The target was a HEPN domain-containing protein from Spirosomataceae, or possibly a single domain of it. The site was a largely helical surface bordered by loops, and the starting design was a 79-residue minibinder.

Target sequence: MLIAVEGWNSAANRLYYASFYMVVALMAQEGIKISSHSGAKQMLGQHYVNTGRLDSWVSKVYGRLFNARQDGDYGDFEQFEAQEILPLLEQTEQFIAAVRQLLPE

Starting binder: MKRLPPEEKEELLRAIRRFRQNPASDPETEDPFLAAHTNGGVDFPKEDVKEVLTLADATFESAKRLAAAFRELEERRRQ

Backbone model:
């Protein structure tokens, strides 16, 4: 059994990667190349949010997940608690649903 | 960026399937997409979108299972 702090950080990390794979799917659909995590964030904003194809809250959620990945990978040991992760899980679910509406069945 | 040769694509898909089967067993398990990024990125053609979506779903479900497990631990700690 891992320490609870590491478990919450791992959950946040996986929420980011789930959202990252959704962005990869969007970019693959458009033939847009991604070579970095920063590039994925930039392309999501540039091609989908700034164009109005996705609402701005989508970019806000992705930004939160992006920062959570960085903090969990390199940062403070007390970055995430249950009260932060459970809302983030719900926001990630909404992010995935929004992105999926733009992807084939 | 370069497209993956067919054999390397199949290895990536197998790694994704293994990751989905054991998502909580080793949080230090190398993410297949991170490994691909160290070589200058990965170009998934449009026909691979379904497999990428499968990976996204498996990863999200893994996060849900972790969150549920740690919620249960915290509830027990309060008792």
């Amino acid at each position: 059994m891992l320490i609870a702090v590491e478990g919450w950080n791992s959950a946040a990390n996986r929420l980011y990667y789930a959202s990252f794979y959704m962005v990869v799917a969007l970019m693959a659909q458009e033939g847009i190349k991604i070579s970095s995590h920063s590039g994925a964030k930039q392309m999501l904003g540039q091609h989908y949010v700034n164009t109005g194809r996705l609402d701005s809250w989508v970019s806000k959620v992705y930004g939160r997940l992006f920062n959570a990945r960085q903090d969990g990978d390199y940062g403070d040991f007390e970055q995430f608690e249950a009260q932060e992760i459970l809302p983030l899980l719900e926001q990630t679910e909404q992010f995935i649903a929004a992105v999926r509406q733009l992807l084939p069945e | 960026m370069k497209r993956l040769p067919p054999e390397e694509k199949e290895e990536l898909l197998r790694a994704i399937r293994r990751f989905r089967q054991n998502p909580a067993s080793d949080p230090e398990t190398e993410d297949p997409f991170l490994a691909a990024h160290t070589n200058g990125g990965v170009d998934f053609p449009k026909e691979d979108v379904k497999e990428v979506l499968t990976l996204a779903d498996a990863t999200f479900e893994s996060a849900k299972r972790l969150a549920a497990a740690f919620r249960e631990l915290e509830e027990r700690r309060r008792q």

The binder's third helix ran along the site, with V52, L53, L55 and A56 around target Y21 to A25, and F60 among target L15, L89 and I96. Its second helix and loops added further contacts. All structures here were computed, and each mutation's effect was inferred from those predictions rather than measured.

## Round 1: V42L/F60L

V42L/F60L left predicted affinity about the same, so the starting design remained the current lead. L60 still reached target E93 and I96 but lost the ring's contacts with L15, L89 and T92. Position 42 only grazed the target with either side chain. The binder shifted and its K64 formed a salt bridge with target E93, which may have compensated.

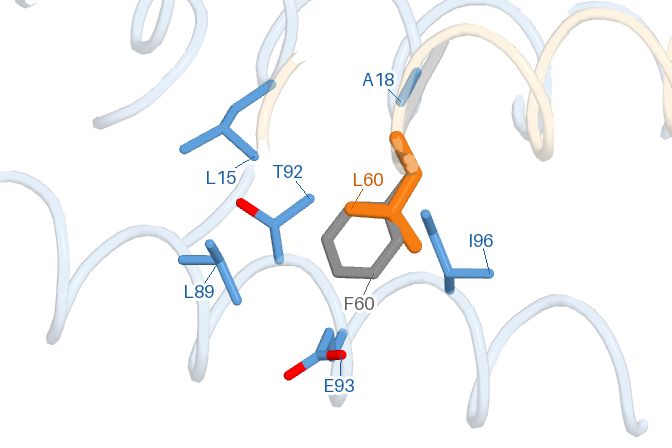
F60L beside target L15, L89, E93 and I96, with the old side chain gray, the new one orange and target residues blue. Only one of the repeated predictions is pictured each time, with dashes for its possible hydrogen bonds; only those that persist from model to model count as bonds in the text.

## Round 2: M1T/K64L

M1T/K64L made no clear difference to predicted binding and was dropped. T1 lost methionine's contacts with target I34 and S35, and L64 only brushed target L89, where lysine had packed. The binder settled differently, gaining contacts with target G7, Y17 and R69 that perhaps offset those losses.

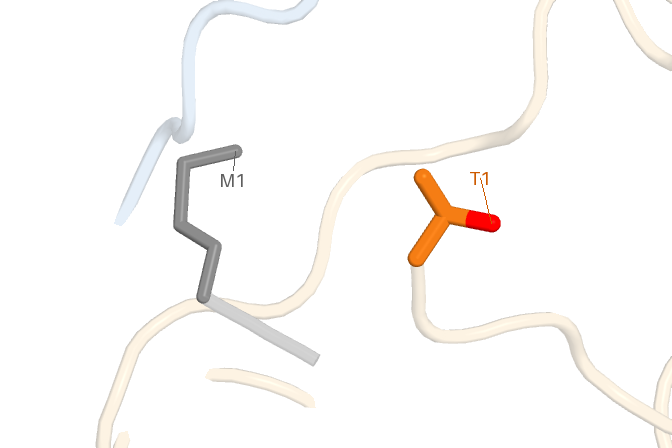
M1T, with the old binder overlaid on the new pose and no target residue near enough to draw.

## Round 3: L53Y/A67V/R71E

L53Y/A67V/R71E gave a better predicted binder, which became the current lead. Y53 kept leucine's contacts with target M22 and L103, traded A25 for R100, and hydrogen-bonded to the target's P104 backbone, something leucine's side chain cannot do. V67 rested against target W8 and L89, and E71 against target L86, where their predecessors had hardly reached. The pose moved, and binder E74 lost its hydrogen bond to target W8. Any of the three mutations could have contributed.

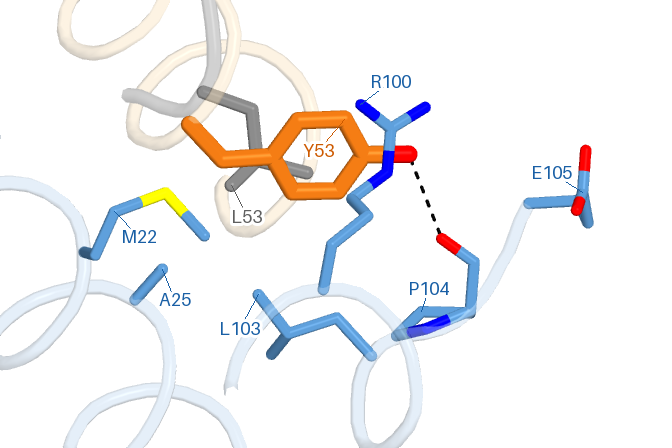
L53Y among target M22, R100, L103 and P104.

## Round 4: F44S/S62M

F44S/S62M was expected to reduce affinity and was discarded. The small S44 gave up phenylalanine's packing against target V24 and merely skimmed A28. M62 lay against target R14 but lacked serine's hydrogen bond to it. Either loss may have outweighed a new contact between binder F19 and target E6 in the shifted pose.

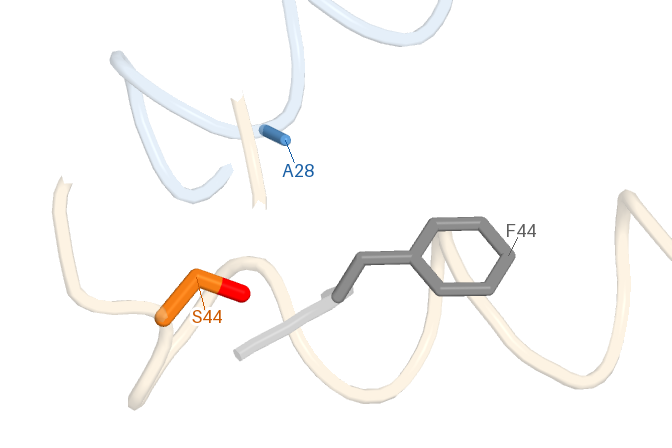
F44S near target A28, with the old binder overlaid on the new pose.

## Round 5: T59V/F70E

With T59V/F70E, the design was a better predicted binder and took over as the current lead. V59 met the same target residues as threonine, R14, Y17, A18 and Y21, but a methyl in place of a hydroxyl may have suited that partly aromatic patch. E70 retained the contacts with target G7 and W8, while binder E74 recovered its hydrogen bond to W8. The two mutations' contributions could not be separated.

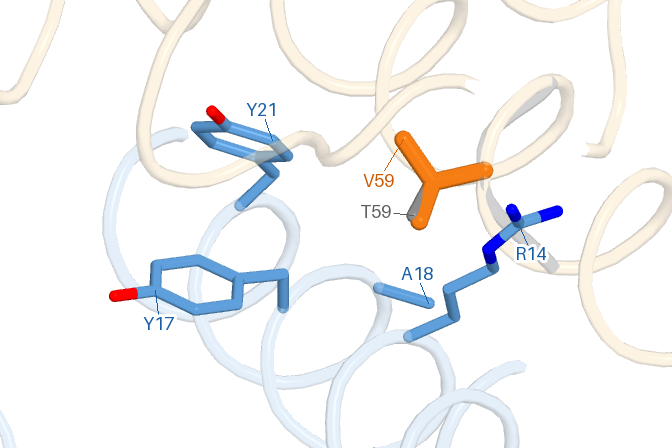
T59V against target R14, Y17, A18 and Y21.

## Round 6: A63V/R76W

A63V/R76W produced a poorer predicted binder and was set aside. V63 added target A11 to alanine's contacts with R14 and L15, but the binder moved, pulling its P27 and L66 off target R14 and its V59 off target Y17. Position 76 had no consistent contact before or after, so crowding at 63 seemed the likelier cause.

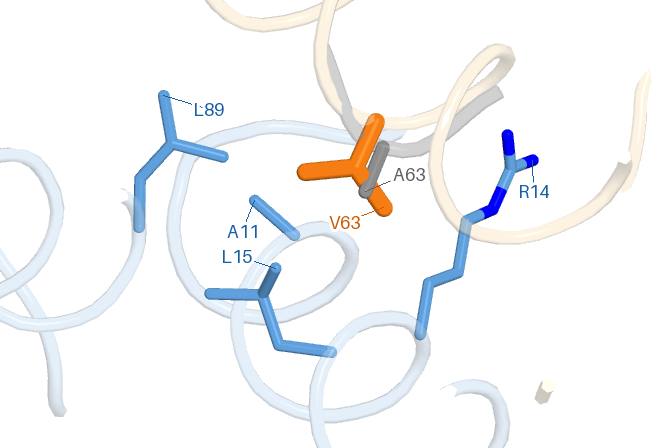
A63V beside target A11, R14, L15 and L89.

## Round 7: E28A/L34F/R76I

Predicted affinity was essentially unchanged by E28A/L34F/R76I, and the current lead stood. A28 removed a negative charge near target D73 and touched target Y17. F34 leaned on target H37 as leucine had, and position 76 stayed off the interface. Relieving the apparent repulsion brought no net benefit in this combination.

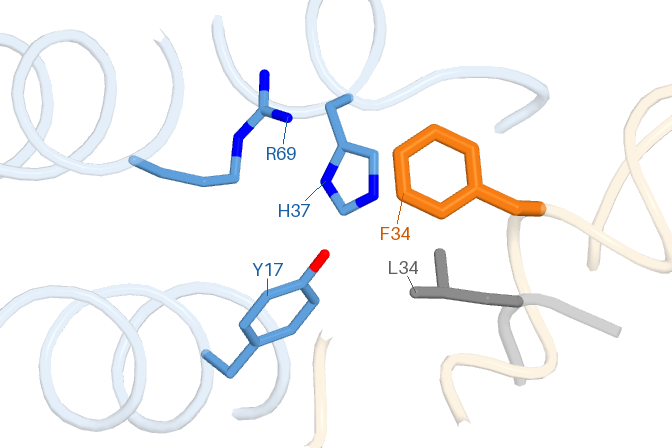
L34F near target Y17, H37 and R69.

## Round 8: V49L/V59F/E71D

The V49L/V59F/E71D variant was a poorer predicted binder and was not kept. L49 exchanged target A28 for A25, F59 reached no new partners despite its bulk, and the shorter D71 nearly lost target L86. Packing also disappeared between binder P27 and target R14, and between binder Y53 and target R100. Side-chain size along this helix may already have been well matched.

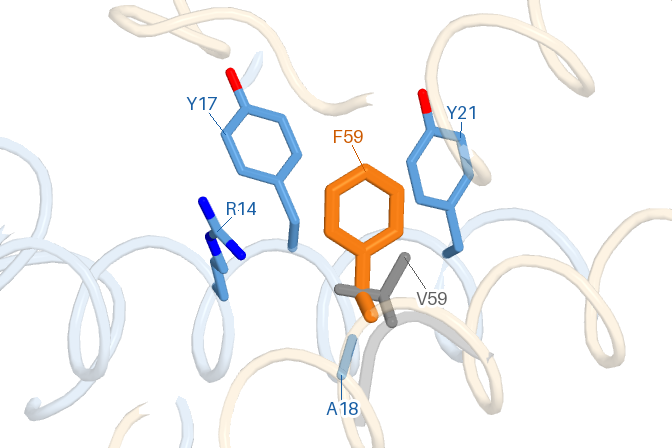
V59F against target R14, Y17, A18 and Y21.

## Round 9: T38A/A69L

T38A/A69L was expected to enhance affinity greatly, and both mutations entered the current lead. T38 had made no lasting contact, whereas A38 formed a backbone hydrogen bond with target H37. The binder's own H37 now packed against and hydrogen-bonded to target Y21, and its S25 bonded to target R14 as its P27 let go. Position 69 stayed clear of the target, suggesting, without proving, that the smaller residue at 38 let the second helix seat more closely.

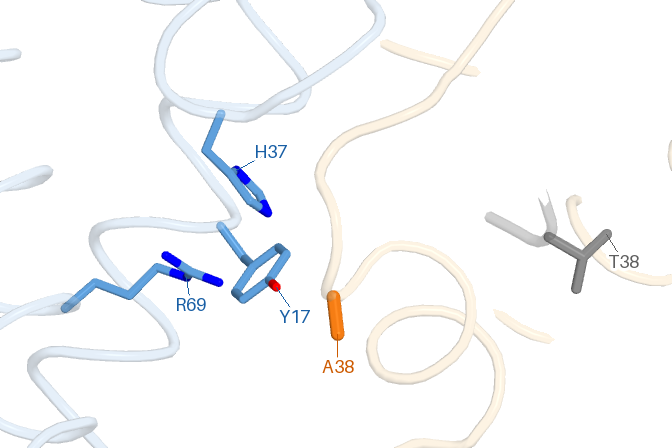
T38A near target Y17, H37 and R69, with the old binder overlaid on the new pose.

## Round 10: H37M/Y53A/V59T

H37M/Y53A/V59T yielded a far poorer predicted binder and was rejected. A53 lost tyrosine's hydrogen bonds to target R100 and P104, along with most of its packing. M37 abandoned target Y21 for F20 and the stretch from S35 to H37, forfeiting histidine's hydrogen bonds. T59 kept valine's contacts and added target Y21. The losses at 37 and 53 offered the readiest explanation.

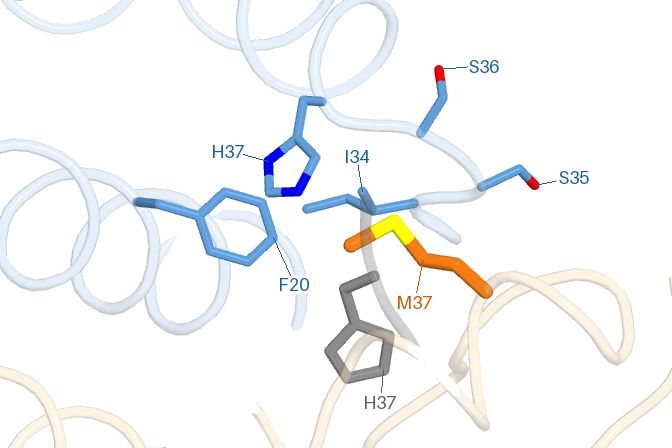
H37M near target F20, S35, S36 and H37, with the old binder overlaid on the new pose.

## Round 11: E70M/E71N

E70M/E71N was expected to reduce affinity, leaving the current lead in place. M70 added target A4 to its contacts with G7 and W8, but N71 scarcely reached target L86. As with aspartate earlier, a shorter residue at 71 may have been costly, although removing two negative charges could also have mattered.

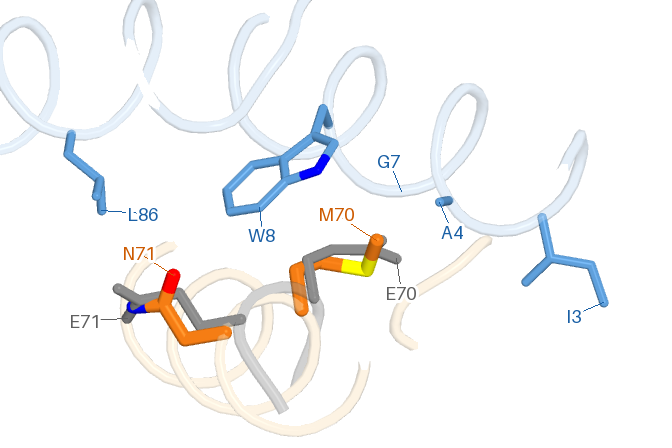
E70M and E71N beside target A4, G7, W8 and L86.

## Round 12: D31F/L69M

D31F/L69M made a better predicted binder and was carried forward. M69 reached target I3, which leucine had not. Neither residue at 31 held a stable contact, yet the nearby loop engaged differently: binder P23 made a backbone hydrogen bond with target R14, and binder D26 and P27 settled against target Y17. In exchange, binder S25, F33 and L34 lost contacts with target R14, Y21 and Y17, respectively. F31 may have acted indirectly, through the loop's shape.

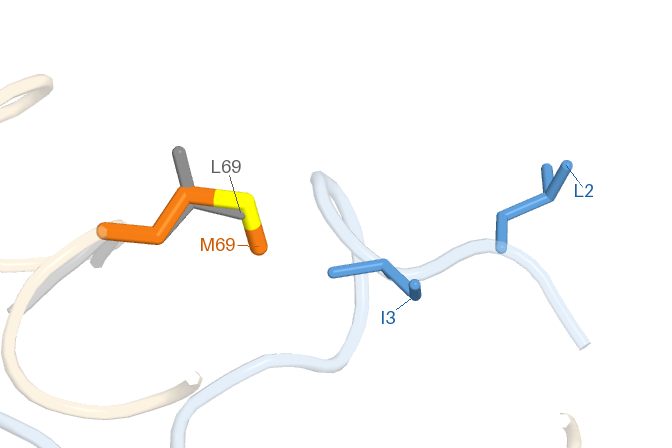
L69M beside target L2 and I3.

## Round 13: L55K/A63F

L55K/A63F was expected to reduce affinity sharply and was abandoned. L55 had rested on target Y21, and A63 on target R14 and L15. The variant could not be placed reliably, so its contacts offered no explanation. A ring at 63 plausibly overfilled a space where even valine had seemed awkward, and lysine put a charge at a formerly hydrophobic contact.

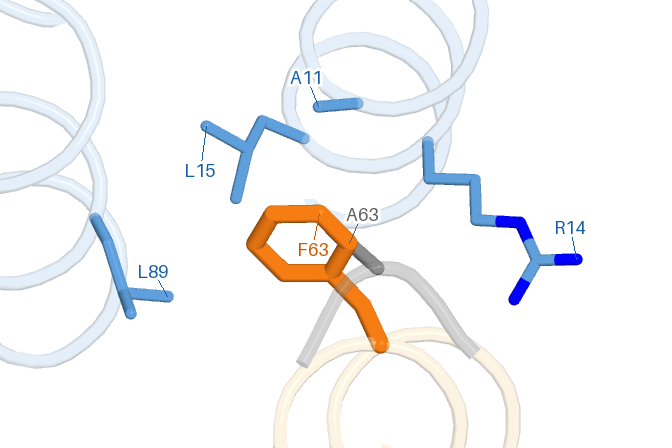
A63F with target A11, R14, L15 and L89.

## Round 14: H37M/V42L

H37M/V42L gave a much poorer predicted binder and was not retained. Binder H37 had by now nestled against target V24 and I34, which methionine only grazed. L42 made glancing contacts with target K33 and I34, where valine had none. Binder D26, P27 and E28 lost interactions with target Y17, Y21 and H37, respectively. Since V42L had been part of a neutral pair earlier, H37M was the stronger suspect.

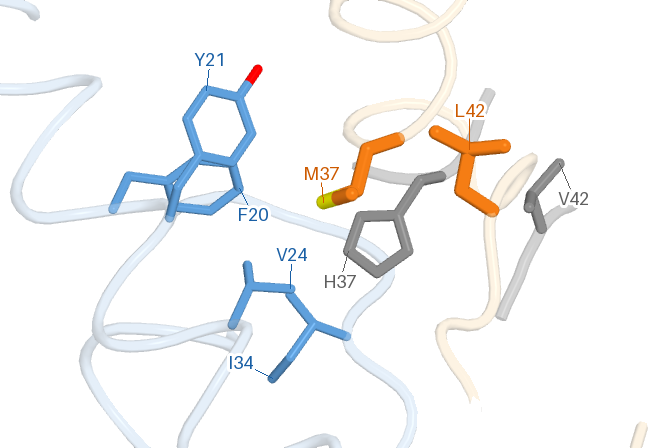
H37M and V42L near target F20, Y21, V24 and I34.

## Round 15: H37W/K46E

A large drop in affinity was predicted for H37W/K46E, and the current lead held. W37 lost histidine's contacts and found no stable replacement, while E46 touched target P104 instead of Q29. The same interactions of binder D26, P27 and E28 vanished again, suggesting that histidine at 37 helped position that loop, though the charge reversal at 46 may have contributed.

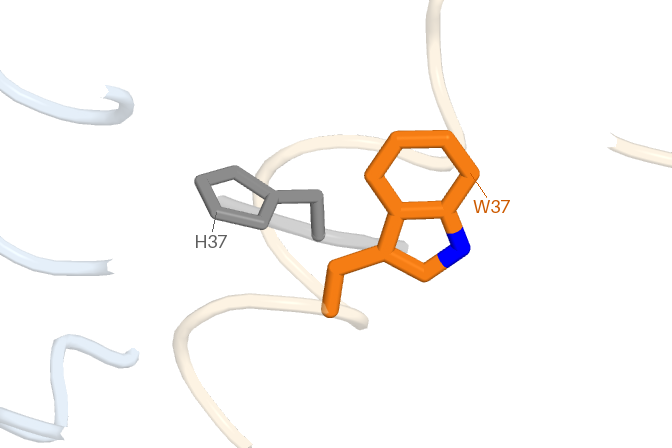
H37W, with the old binder overlaid on the new pose and no target residue within drawing range.

## Round 16: E28K/K50M

The E28K/K50M variant was a far poorer predicted binder and was dropped. K28 lost glutamate's hydrogen bond to target H37 and most of its contact with Y17, and only brushed the acidic target D73. M50 gained packing against target P104, but binder Y53 lost its hydrogen bond to target R100, and binder D26 and P27 lost packing too. Position 28 had tolerated alanine earlier, but may have mattered more once its hydrogen bond had formed.

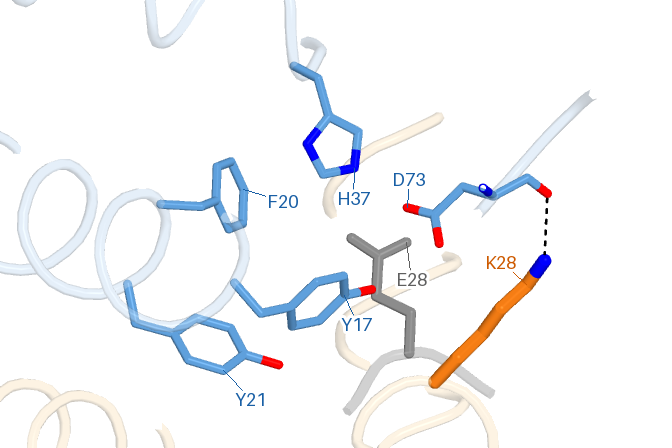
E28K near target Y17, Y21, H37 and D73.

## The final design

The best design came from round 12 and was a far better predicted binder than the start, with a confidently modelled interface. It carried D31F/T38A/L53Y/T59V/A67V/A69M/F70E/R71E.

Final binder: MKRLPPEEKEELLRAIRRFRQNPASDPETEFPFLAAHANGGVDFPKEDVKEVYTLADAVFESAKRLVAMEEELEERRRQ

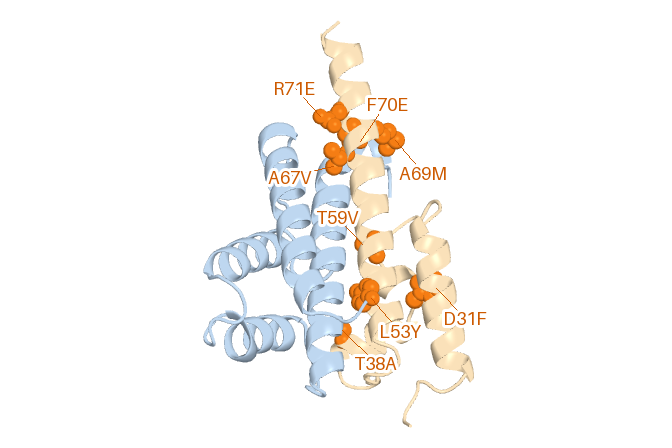
The whole final complex, with the target pale blue, the binder pale orange and side chains that differ from the start as orange spheres.

The predictions favored a mostly hydrophobic face on the binder's third helix: V49, V52, L55, A56 and a compact V59, then F60 against target L15, L89 and I96, V67 against target W8, and M69 against target I3. Tyrosine at 53 supplied both packing and hydrogen bonds near target R100 and P104. Among the binder's polar residues, S62 bonded to target R14, while E70, E71 and E74 lined target W8 and L86.

Elsewhere on the binder, they favored histidine at 37, a small residue at 38, phenylalanine at 44, and a loop presenting D26, P27 and E28 to target Y17, Y21 and H37. They disfavored extra bulk at 63, shorter side chains at 53 or 71, methionine or tryptophan at 37, and lysine at 28 or 55, although each preference was inferred from mutations made in combination.